Designing an antibody against the HIT domain of aprataxin-like protein

The binder, an antibody Fv, covers a patch of loops, strands and flanking helices on the HIT domain of Schizosaccharomyces pombe aprataxin-like protein. This surface mixes charged side chains, exposed backbone and hydrophobic spots.

Target sequence: LKVYIESPESYKNVIYYDDDVVLVRDMFPKSKMHLLLMTRDPHLTHVHPLEIMMKHRSLVEKLVSYVQGDLSGLIFDEARNCLSQQLTNEALCNYIKVGFHAGPSMNNLHLHIMTLDHVSPSL

Starting antibody: VH: QVQLVQSGAEVKKPGASVKVSCKAFGYNFTLFSIHWVRQAPGQGLEWVGWIYIRMGRKNYAQKFQGRVTMTRDTSISTAYMELSRLRSDDTAVYYCARDDNYTNAFVIWGQGTMVTVSS VL: DIQMTQSPSSVSASVGDRVTIACRASESIENNLNWYQQRPGKAPQLLIYAASNLQSGVPSRFSGSGSGTDFTLTINSLQPEDFATYYCQQNGSDPFTFGGGTKLEIK

Co-folded model of the target and the binder:
Amino acid sequence: LKVYIESPESYKNVIYYDDDVVLVRDMFPKSKMHLLLMTRDPHLTHVHPLEIMMKHRSLVEKLVSYVQGDLSGLIFDEARNCLSQQLTNEALCNYIKVGFHAGPSMNNLHLHIMTLDHVSPSL
Amino acid sequence: QVQLVQSGAEVKKPGASVKVSCKAFGYNFTLFSIHWVRQAPGQGLEWVGWIYIRMGRKNYAQKFQGRVTMTRDTSISTAYMELSRLRSDDTAVYYCARDDNYTNAFVIWGQGTMVTVSS
Amino acid sequence: DIQMTQSPSSVSASVGDRVTIACRASESIENNLNWYQQRPGKAPQLLIYAASNLQSGVPSRFSGSGSGTDFTLTINSLQPEDFATYYCQQNGSDPFTFGGGTKLEIK
């Protein structure tokens, strides 16, 4: 994951980046759509998830604001591509989850953006 | 139906340039990369590079660096590969291919564009 | 660059035969190995991705195995439409590279 923060321009699975964040497709996806949104700040890349809510509220708010704002169109397009081209953005909200994984194996803080593949197979 | 449709055959003189187009149908063009692969007559496949459509980022095989330019026009769902300073060993069929975003395998291929470079 | 070595360069076989094609990478590519079939005059088509996963619509007589540096494509019970050229490809790092191809001809 560190290579995406340092040299995002070089990796095809990086689907968005700016000076502050990188959005990348997880190459080991747990669902039909599995994206990772990461801070590029090297001081914040090793923060344990349990510390996030206590010490790094502004980072969480920043990442969420990207998901809800500048990246929302891309995330909905990606989800629609993985699920159904006929789904509206409103409908897609029922099939997308956003969160941090609470695991000690994480080398870089990242927000998971994933489809809920087993929520309603008959839609 | 997902498909890639390429421009027609080209005959060029050494030193000229060629620009091959690849029009995408049936999927959201901006979410994927387009790869270019060439095949000289009777020979194997050679990767030229990729372009990620949404941001226009590209990476070329070193052999083509400085001679190849990949671009796209999202308004018409079309990717382009331009090869300059052509020489006879650039004679090949040029394919565009779309990868699958998570496996990076080339799932969809264009029909190919024959480029012949002869004096 | 990662070099991909395919063997044999050609093979003659009869309908119903079992054929194996080998592909070796110059360094480990984990499972980042794909197999393509190319019929004469046609674009390549994906058969196998991630070393062993059968692409949708590909007959079950095709299978892939291997990891690291050594990979195999197997065709069980060869059919007339299987006479084509087969390419392996690594897609673990740029530049993506192909093997030299294996031409499968009817005996």
């Amino acid at each position: 994951l560190k290579v995406y923060i340092e040299s995002p321009e070089s990796y095809k699975n990086v689907i968005y980046y700016d000076d502050d964040v990188v959005l990348v497709r997880d190459m080991f996806p747990k669902s039909k759509m599995h994206l990772l949104l990461m801070t590029r700040d090297p001081h914040l890349t090793h923060v344990h998830p349990l510390e996030i809510m206590m010490k790094h509220r502004s980072l969480v708010e920043k990442l969420v604001s990207y998901v809800q704002g500048d990246l929302s169109g891309l995330i909905f397009d990606e989800a629609r591509n993985c699920l159904s081209q006929q789904l509206t953005n409103e409908a897609l909200c029922n099939y997308i989850k956003v969160g941090f994984h609470a695991g000690p194996s994480m080398n870089n803080l990242h927000l998971h953006i994933m489809t809920l593949d087993h929520v309603s197979p008959s839609l | 139906q997902v498909q890639l449709v390429q421009s027609g055959a080209e005959v060029k003189k050494p030193g000229a340039s060629v620009k091959v187009s690849c029009k995408a149908f049936g999927y959201n063009f901006t979410l994927f990369s387009i790869h270019w692969v060439r095949q000289a007559p009777g020979q194997g496949l050679e990767w030229v590079g990729w372009i990620y459509i949404r941001m226009g980022r590209k990476n070329y095989a070193q052999k083509f660096q400085g001679r190849v330019t990949m671009t796209r026009d999202t308004s018409i769902s079309t990717a382009y590969m331009e090869l300059s300073r052509l020489r006879s060993d650039d004679t090949a069929v040029y394919y565009c291919a779309r990868d699958d975003n998570y496996t990076n395998a080339f799932v969809i291929w264009g029909q190919g564009t024959m480029v012949t470079v002869s004096s | 660059d990662i070099q991909m070595t395919q063997s044999p360069s050609s093979v003659s076989a009869s309908v119903g035969d079992r054929v194996t094609i080998a592909c070796r990478a110059s360094e480990s590519i984990e499972n980042n190995l794909n197999w393509y079939q190319q019929r004469p005059g046609k674009a390549p088509q994906l058969l196998i991705y991630a070393a062993s996963n059968l692409q949708s619509g590909v007959p079950s007589r095709f299978s892939g195995s291997g990891s690291g540096t050594d990979f195999t494509l197997t065709i069980n019970s060869l059919q007339p439409e299987d006479f084509a050229t087969y390419y392996c490809q690594q897609n673990g790092s740029d530049p993506f590279t192909f093997g030299g191809g294996t031409k499968l001809e009817i005996k």

All structures and binding effects here are computed predictions, not laboratory measurements. HC and LC mark the antibody's heavy and light chains, and unmarked residues belong to the target. Numbering is sequential along each chain. Each round mutates the incumbent, the best design so far.

Round 1. Q: HC Asn101 hydrogen-bonds to Arg25, while LC Glu30 has no stable contact. What do HC N101P and LC E30D do? A: They are predicted to be tolerated, and the incumbent stays. Proline rests against Arg25 without the hydrogen bond, and some packing against Glu9, Tyr11 and Lys12 is lost elsewhere. That bond seems dispensable.

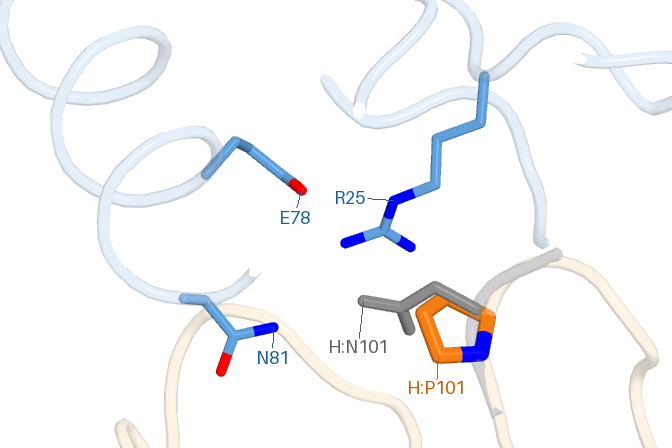
HC N101P near Arg25, Glu78 and Asn81, with the old side chain gray, the new one orange and target residues blue. Each close-up shows one of several predicted models, with close polar atoms joined by dashes; some don't hold up in repeat predictions, and the text doesn't count them.

Round 2. Q: HC Arg57 hydrogen-bonds to the backbone of Glu9, Tyr11 and Val14, and HC Asn101 to Arg25. How do HC R57M and HC N101Q fare? A: Predicted affinity decreases sharply, and the antibody cannot be placed reliably. Methionine cannot donate arginine's hydrogen bonds, though the longer glutamine may also be responsible.

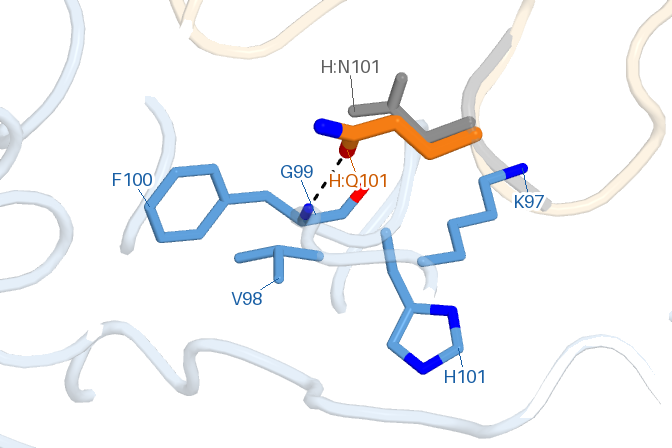
HC N101Q near Lys97, Phe100 and His101, with the old binder overlaid on the new pose.

Round 3. Q: HC His35 touches Lys12, HC Trp50 touches Tyr11 and Lys12, and HC Arg54 meets Leu74. What follows from HC H35D, HC W50V and HC R54L? A: The set is predicted to be very damaging. No dependable binding mode emerges, perhaps because Lys12 loses the rings around it.

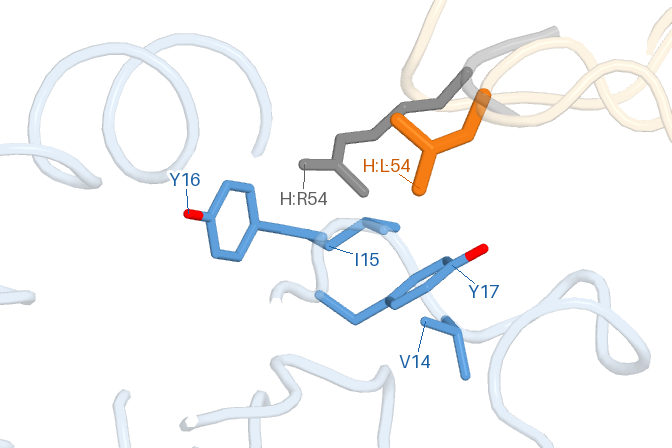
HC R54L near Val14 through Tyr17, with the old binder overlaid on the new pose.

Round 4. Q: HC Leu31 lies against helix residues Asp77, Glu78 and Asn81. HC Ser33 touches Lys12, with which HC Asp99 forms a salt bridge. What about HC L31Y, HC S33W and HC D99S? A: These mutations are expected to hurt greatly, and the pose becomes uncertain. Added bulk and the missing charge partner are both plausible causes.

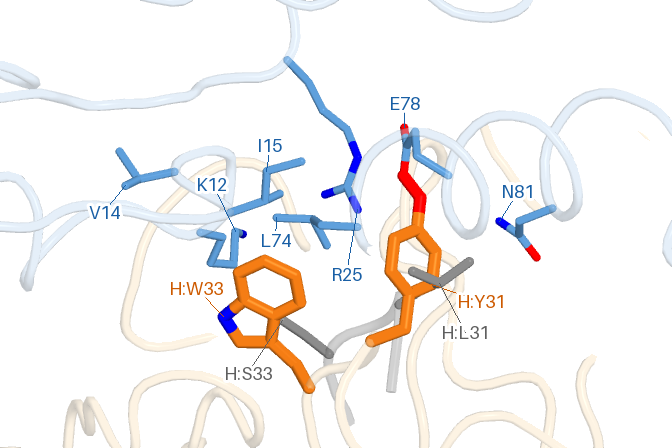
HC L31Y and HC S33W near Lys12, Arg25, Glu78 and Asn81.

Round 5. Q: Neither HC Ala105 nor LC Pro95 consistently touches the target. Do HC A105P and LC P95L matter? A: Predicted affinity is about level, so neither is kept. LC Asp94 gains contacts with Tyr11 and the Lys12 backbone, possibly offsetting lost HC packing against Tyr11 and Tyr16.

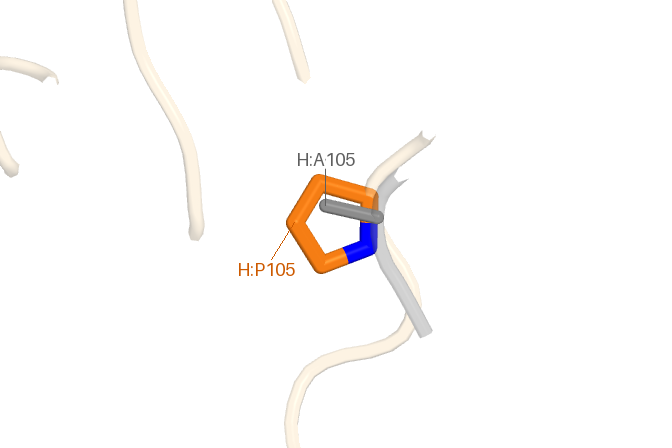
HC A105P, with no target residue close enough to draw.

Round 6. Q: HC Phe32 leans on Asn81, and HC Asn101 bonds to Arg25. What comes of HC F32S and HC N101W? A: The modelled interface deteriorates severely, leaving no trustworthy arrangement. Serine may be too small to reach the helix, or tryptophan too large beside Arg25.

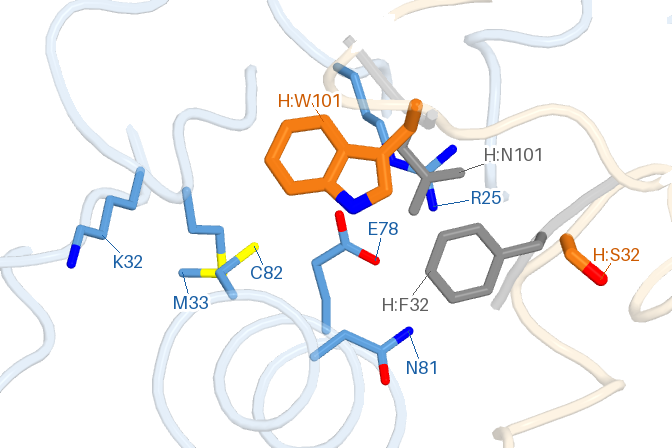
HC N101W and HC F32S near Arg25, Met33 and Asn81.

Round 7. Q: HC Leu31 meets the helix, and HC Arg57 the backbone around Tyr11. HC Tyr102 touches Arg25 and Pro29 and bonds to the His34 backbone. How do HC L31N, HC R57V and HC Y102A perform? A: They are predicted to impair binding badly. Placement is unreliable, probably because several parts of the interface lose support together.

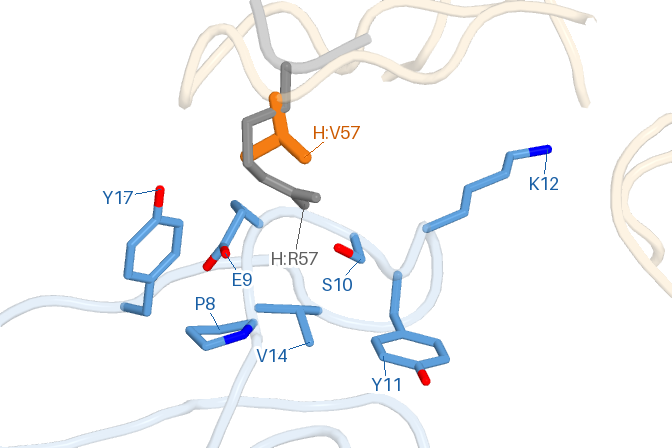
HC R57V near Glu9, Tyr11, Val14 and Tyr17.

Round 8. Q: HC Arg57 reaches Glu9, Tyr11, Val14 and Tyr17, whereas LC Asp94 has no regular partner. What happens with HC R57N and LC D94S? A: Predicted affinity increases, making this the incumbent. Asparagine keeps only the Glu9 packing and backbone bond, serine makes no lasting contact, and HC Asn104 loses its packing against Lys12. The contacts do not explain the gain.

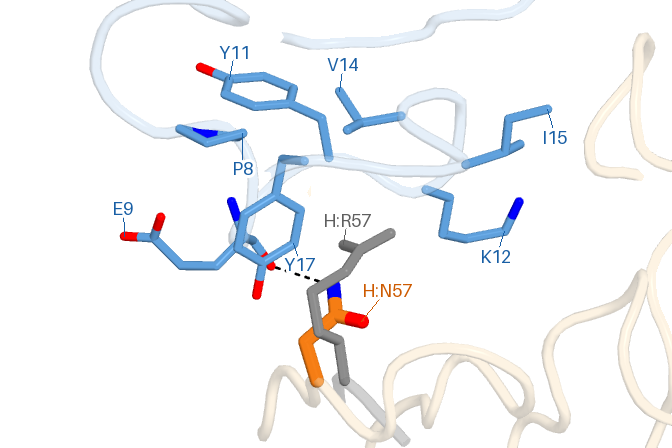
HC R57N near Glu9, Tyr11, Val14 and Tyr17.

Round 9. Q: HC Leu31 touches Asp77 and Asn81 and bonds through its backbone to Arg25, while HC Asp99 pairs with Lys12. What do HC L31H and HC D99Y bring? A: A large loss of affinity is predicted, without a credible pose. As in round 4, removing the salt bridge is a suspect, but both rounds also replace HC Leu31.

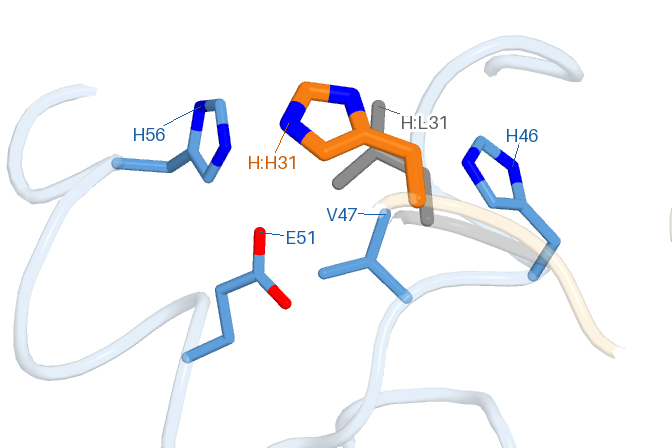
HC L31H near His46, Val47, Glu51 and His56, with the old binder overlaid on the new pose.

Round 10. Q: HC Thr30, HC Ile53 and LC Glu30 all lack persistent target contacts. What is the effect of HC T30L, HC I53P and LC E30D? A: The trio is predicted to be highly damaging. Neighboring residues gain packing against Glu78 and Tyr17 but lose some against Asp77, Asn81 and Lys12. Since LC E30D appears tolerated in round 1, the HC mutations may be distorting their loops.

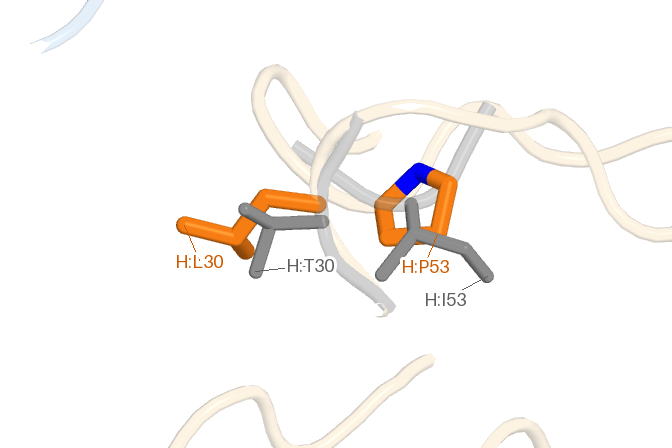
HC T30L and HC I53P, with no target residue close enough to draw.

Round 11. Q: HC Asn28 grazes Asp77, and HC Trp50 covers Ser10, Tyr11 and Lys12. Where do HC N28H and HC W50D lead? A: They are expected to hurt severely, and the complex is poorly defined. As in round 3, losing tryptophan's broad face is a likely cause.

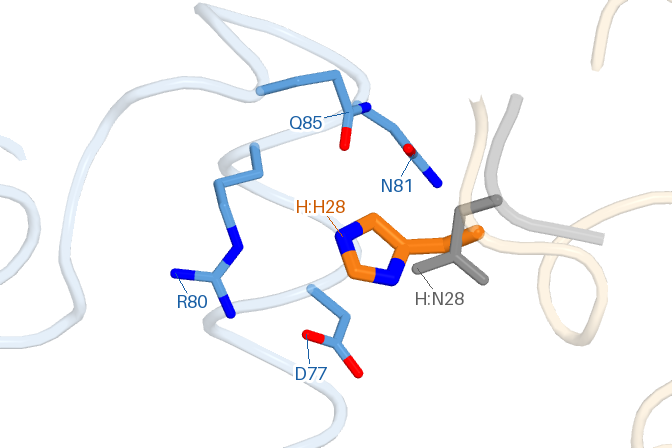
HC N28H near Asp77, Arg80, Asn81 and Gln85.

Round 12. Q: HC Asn59 brushes Ser10, and HC Asn104 hydrogen-bonds to Lys12. What about HC N59T and HC N104E? A: Predicted affinity decreases steeply, with no settled pose. Glutamate could attract lysine but may be too long here, and the branched threonine could share the blame.

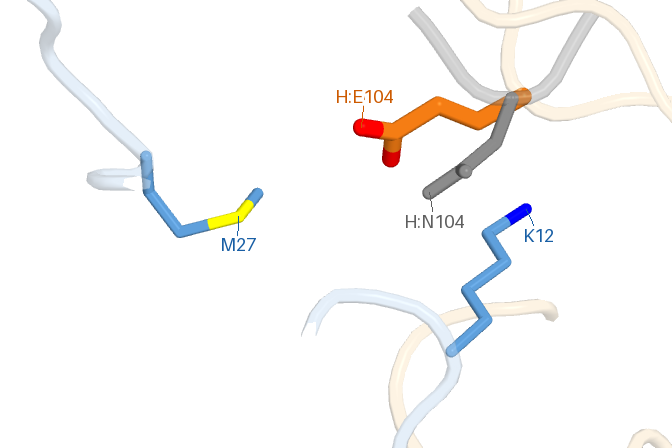
HC N104E near Lys12 and Met27.

Round 13. Q: HC Asn28 skims Asp77, HC Leu31 lies on the same helix, and HC Asn101 bonds to Arg25. How do HC N28K, HC L31H and HC N101Q fare? A: The modelled interface deteriorates greatly, and its geometry is uncertain. The last two mutations also occur in earlier setbacks, but neither is tested alone.

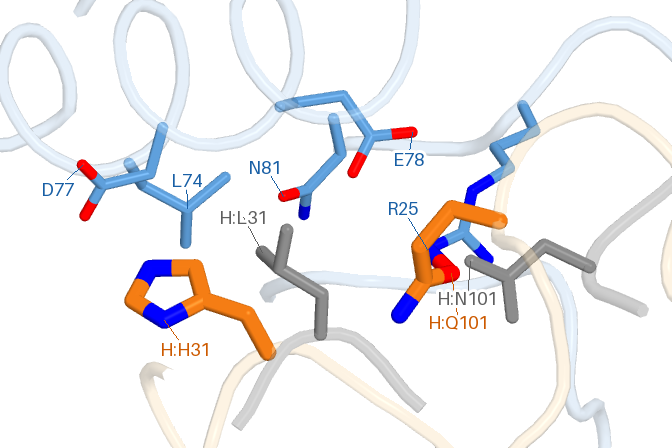
HC L31H and HC N101Q near Arg25, Asp77 and Asn81.

Round 14. Q: LC Phe96 touches Lys12, while LC Asn91 and LC Pro95 have no stable contacts. What do LC N91S, LC P95L and LC F96Y do? A: They are predicted to be advantageous and are carried forward. Tyrosine retains the packing and hydrogen-bonds to Lys12, and HC Asn59 gains a bond to the Ser10 backbone. The added hydroxyl plausibly suits lysine's charged tip, though its contribution is not isolated.

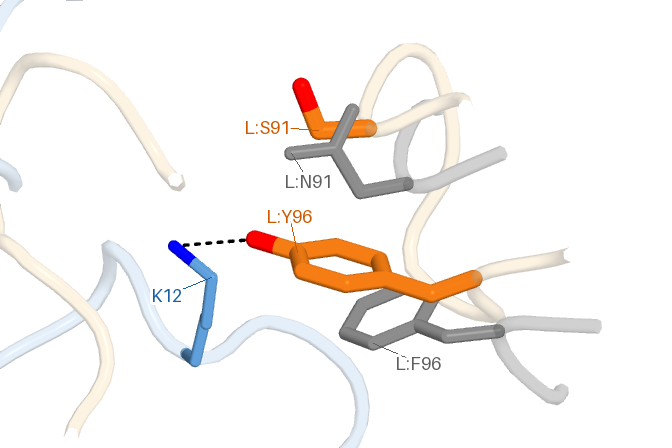
LC F96Y and LC N91S near Lys12.

Round 15. Q: HC Asn57 bonds to the Glu9 backbone, and HC Asn104 to Lys12. What follows from HC N57R and HC N104G? A: The pair is predicted to impair binding. Arginine regains its backbone bonds to Tyr11 and Val14, but glycine scarcely reaches Lys12. The lost lysine bond may be the cost, or the reversion may undo part of round 8's gain.

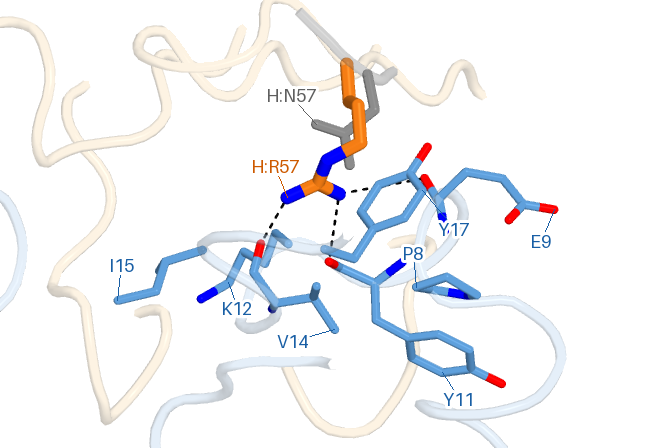
HC N57R near Glu9, Tyr11, Val14 and Tyr17.

Round 16. Q: HC Arg54 rests on Leu74, and HC Asn101 bonds to Arg25. What happens with HC R54Y and HC N101P? A: The change is predicted to be neutral, and the incumbent stands. Both replacements pack against the same partners, which may suffice, although hydrogen bonds to Arg25 and, elsewhere, Ser10 disappear.

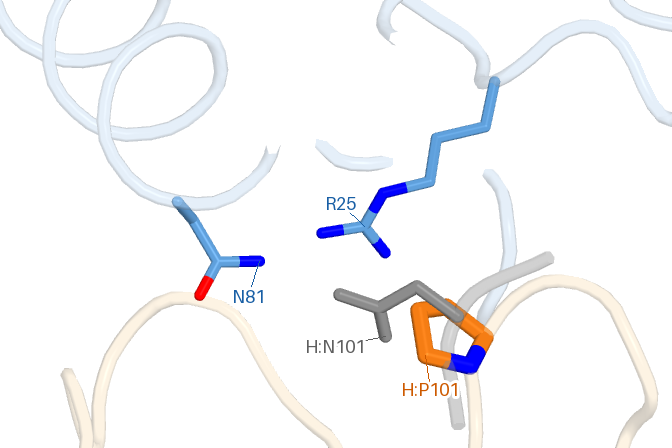
HC N101P near Arg25 and Asn81.

Round 17. Q: Neither HC Asp100 nor LC Asn32 holds a target contact. What comes of HC D100Q and LC N32L? A: The modelled interface improves, giving a new incumbent. Leucine meets Met27, while LC Ser93 and LC Ser94 gain bonds to the backbone of Lys12 and Ser10, respectively. The hydrophobic pairing probably helps, though glutamine, still without a steady partner, could act indirectly.

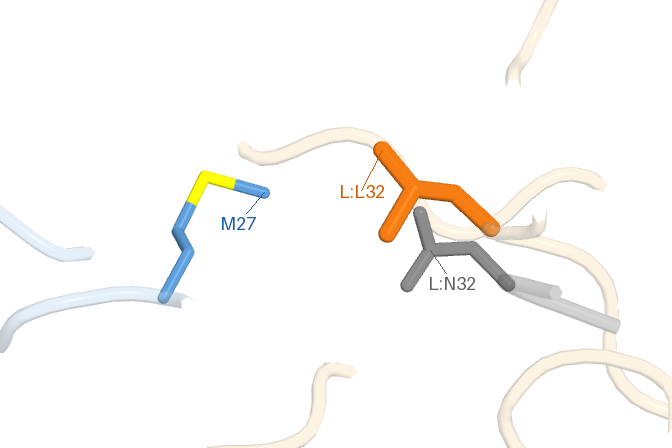
LC N32L near Met27.

Round 18. Q: LC Ser93 touches Asn13 and bonds backbone to backbone with Lys12, which LC Tyr96 now only grazes. How do LC S93T and LC Y96F perform? A: They are predicted to be tolerated, leaving the incumbent in place. Threonine keeps serine's contacts and adds Met27, phenylalanine lies against Lys12 as HC His35 loses that contact, and LC Tyr49 reaches Ser122. The hydroxyl of LC Tyr96 seems optional in this setting.

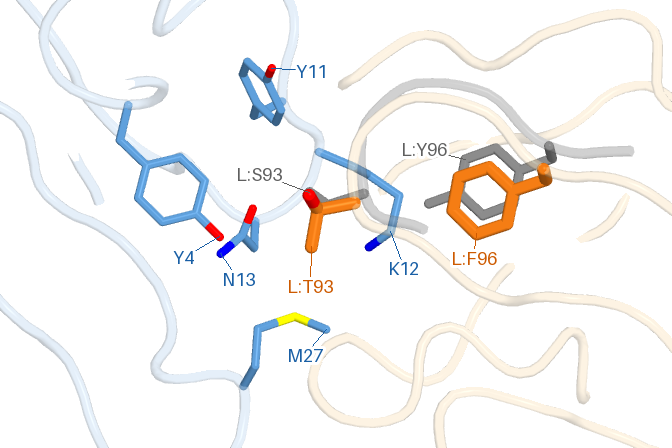
LC S93T and LC Y96F near Tyr11, Lys12, Asn13 and Met27.

The best design comes from round 17 and is predicted to bind far better than the start, with a confidently modelled interface. It carries HC R57N and D100Q, plus LC N32L, N91S, D94S, P95L and F96Y.

Final antibody: VH: QVQLVQSGAEVKKPGASVKVSCKAFGYNFTLFSIHWVRQAPGQGLEWVGWIYIRMGNKNYAQKFQGRVTMTRDTSISTAYMELSRLRSDDTAVYYCARDQNYTNAFVIWGQGTMVTVSS VL: DIQMTQSPSSVSASVGDRVTIACRASESIENLLNWYQQRPGKAPQLLIYAASNLQSGVPSRFSGSGSGTDFTLTINSLQPEDFATYYCQQSGSSLYTFGGGTKLEIK

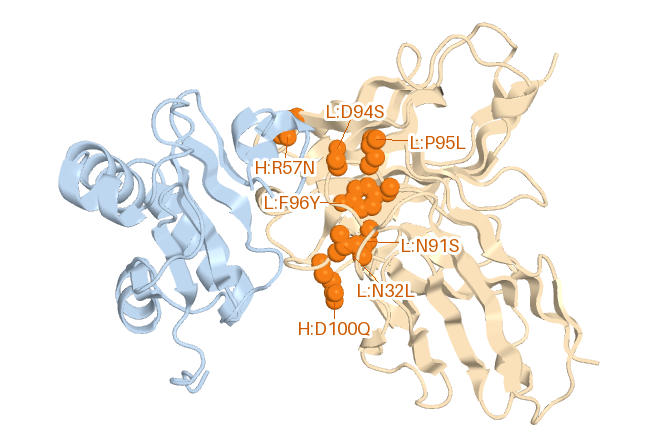
The final complex, with the target pale blue, the binder pale orange and side chains that differ from the start as orange spheres.

The predictions favor a binder that surrounds Lys12 with a negative charge at HC Asp99, a short hydrogen-bonding side chain at HC Asn104 and a broad ring at HC Trp50. Small polar residues suit the nearby target backbone: HC Asn57, HC Asn59, LC Ser93 and LC Ser94. Farther out, the favored side chains are hydrophobic or aromatic, with HC Leu31 and HC Phe32 on the helix, HC Tyr52 and HC Met55 along Ile15 to Tyr17, HC Tyr102 by Arg25 and His34, and LC Leu32 against Met27.

HC positions 54 and 101 appear to accept tyrosine and proline, respectively, and LC position 96 takes phenylalanine or tyrosine. The predictions disfavor combinations that replace the HC residues around Lys12, swap out HC Leu31, enlarge HC Asn101, or alter HC Thr30 and HC Ile53 within the contact loops. Because every round combines mutations, these preferences for single positions remain inferences.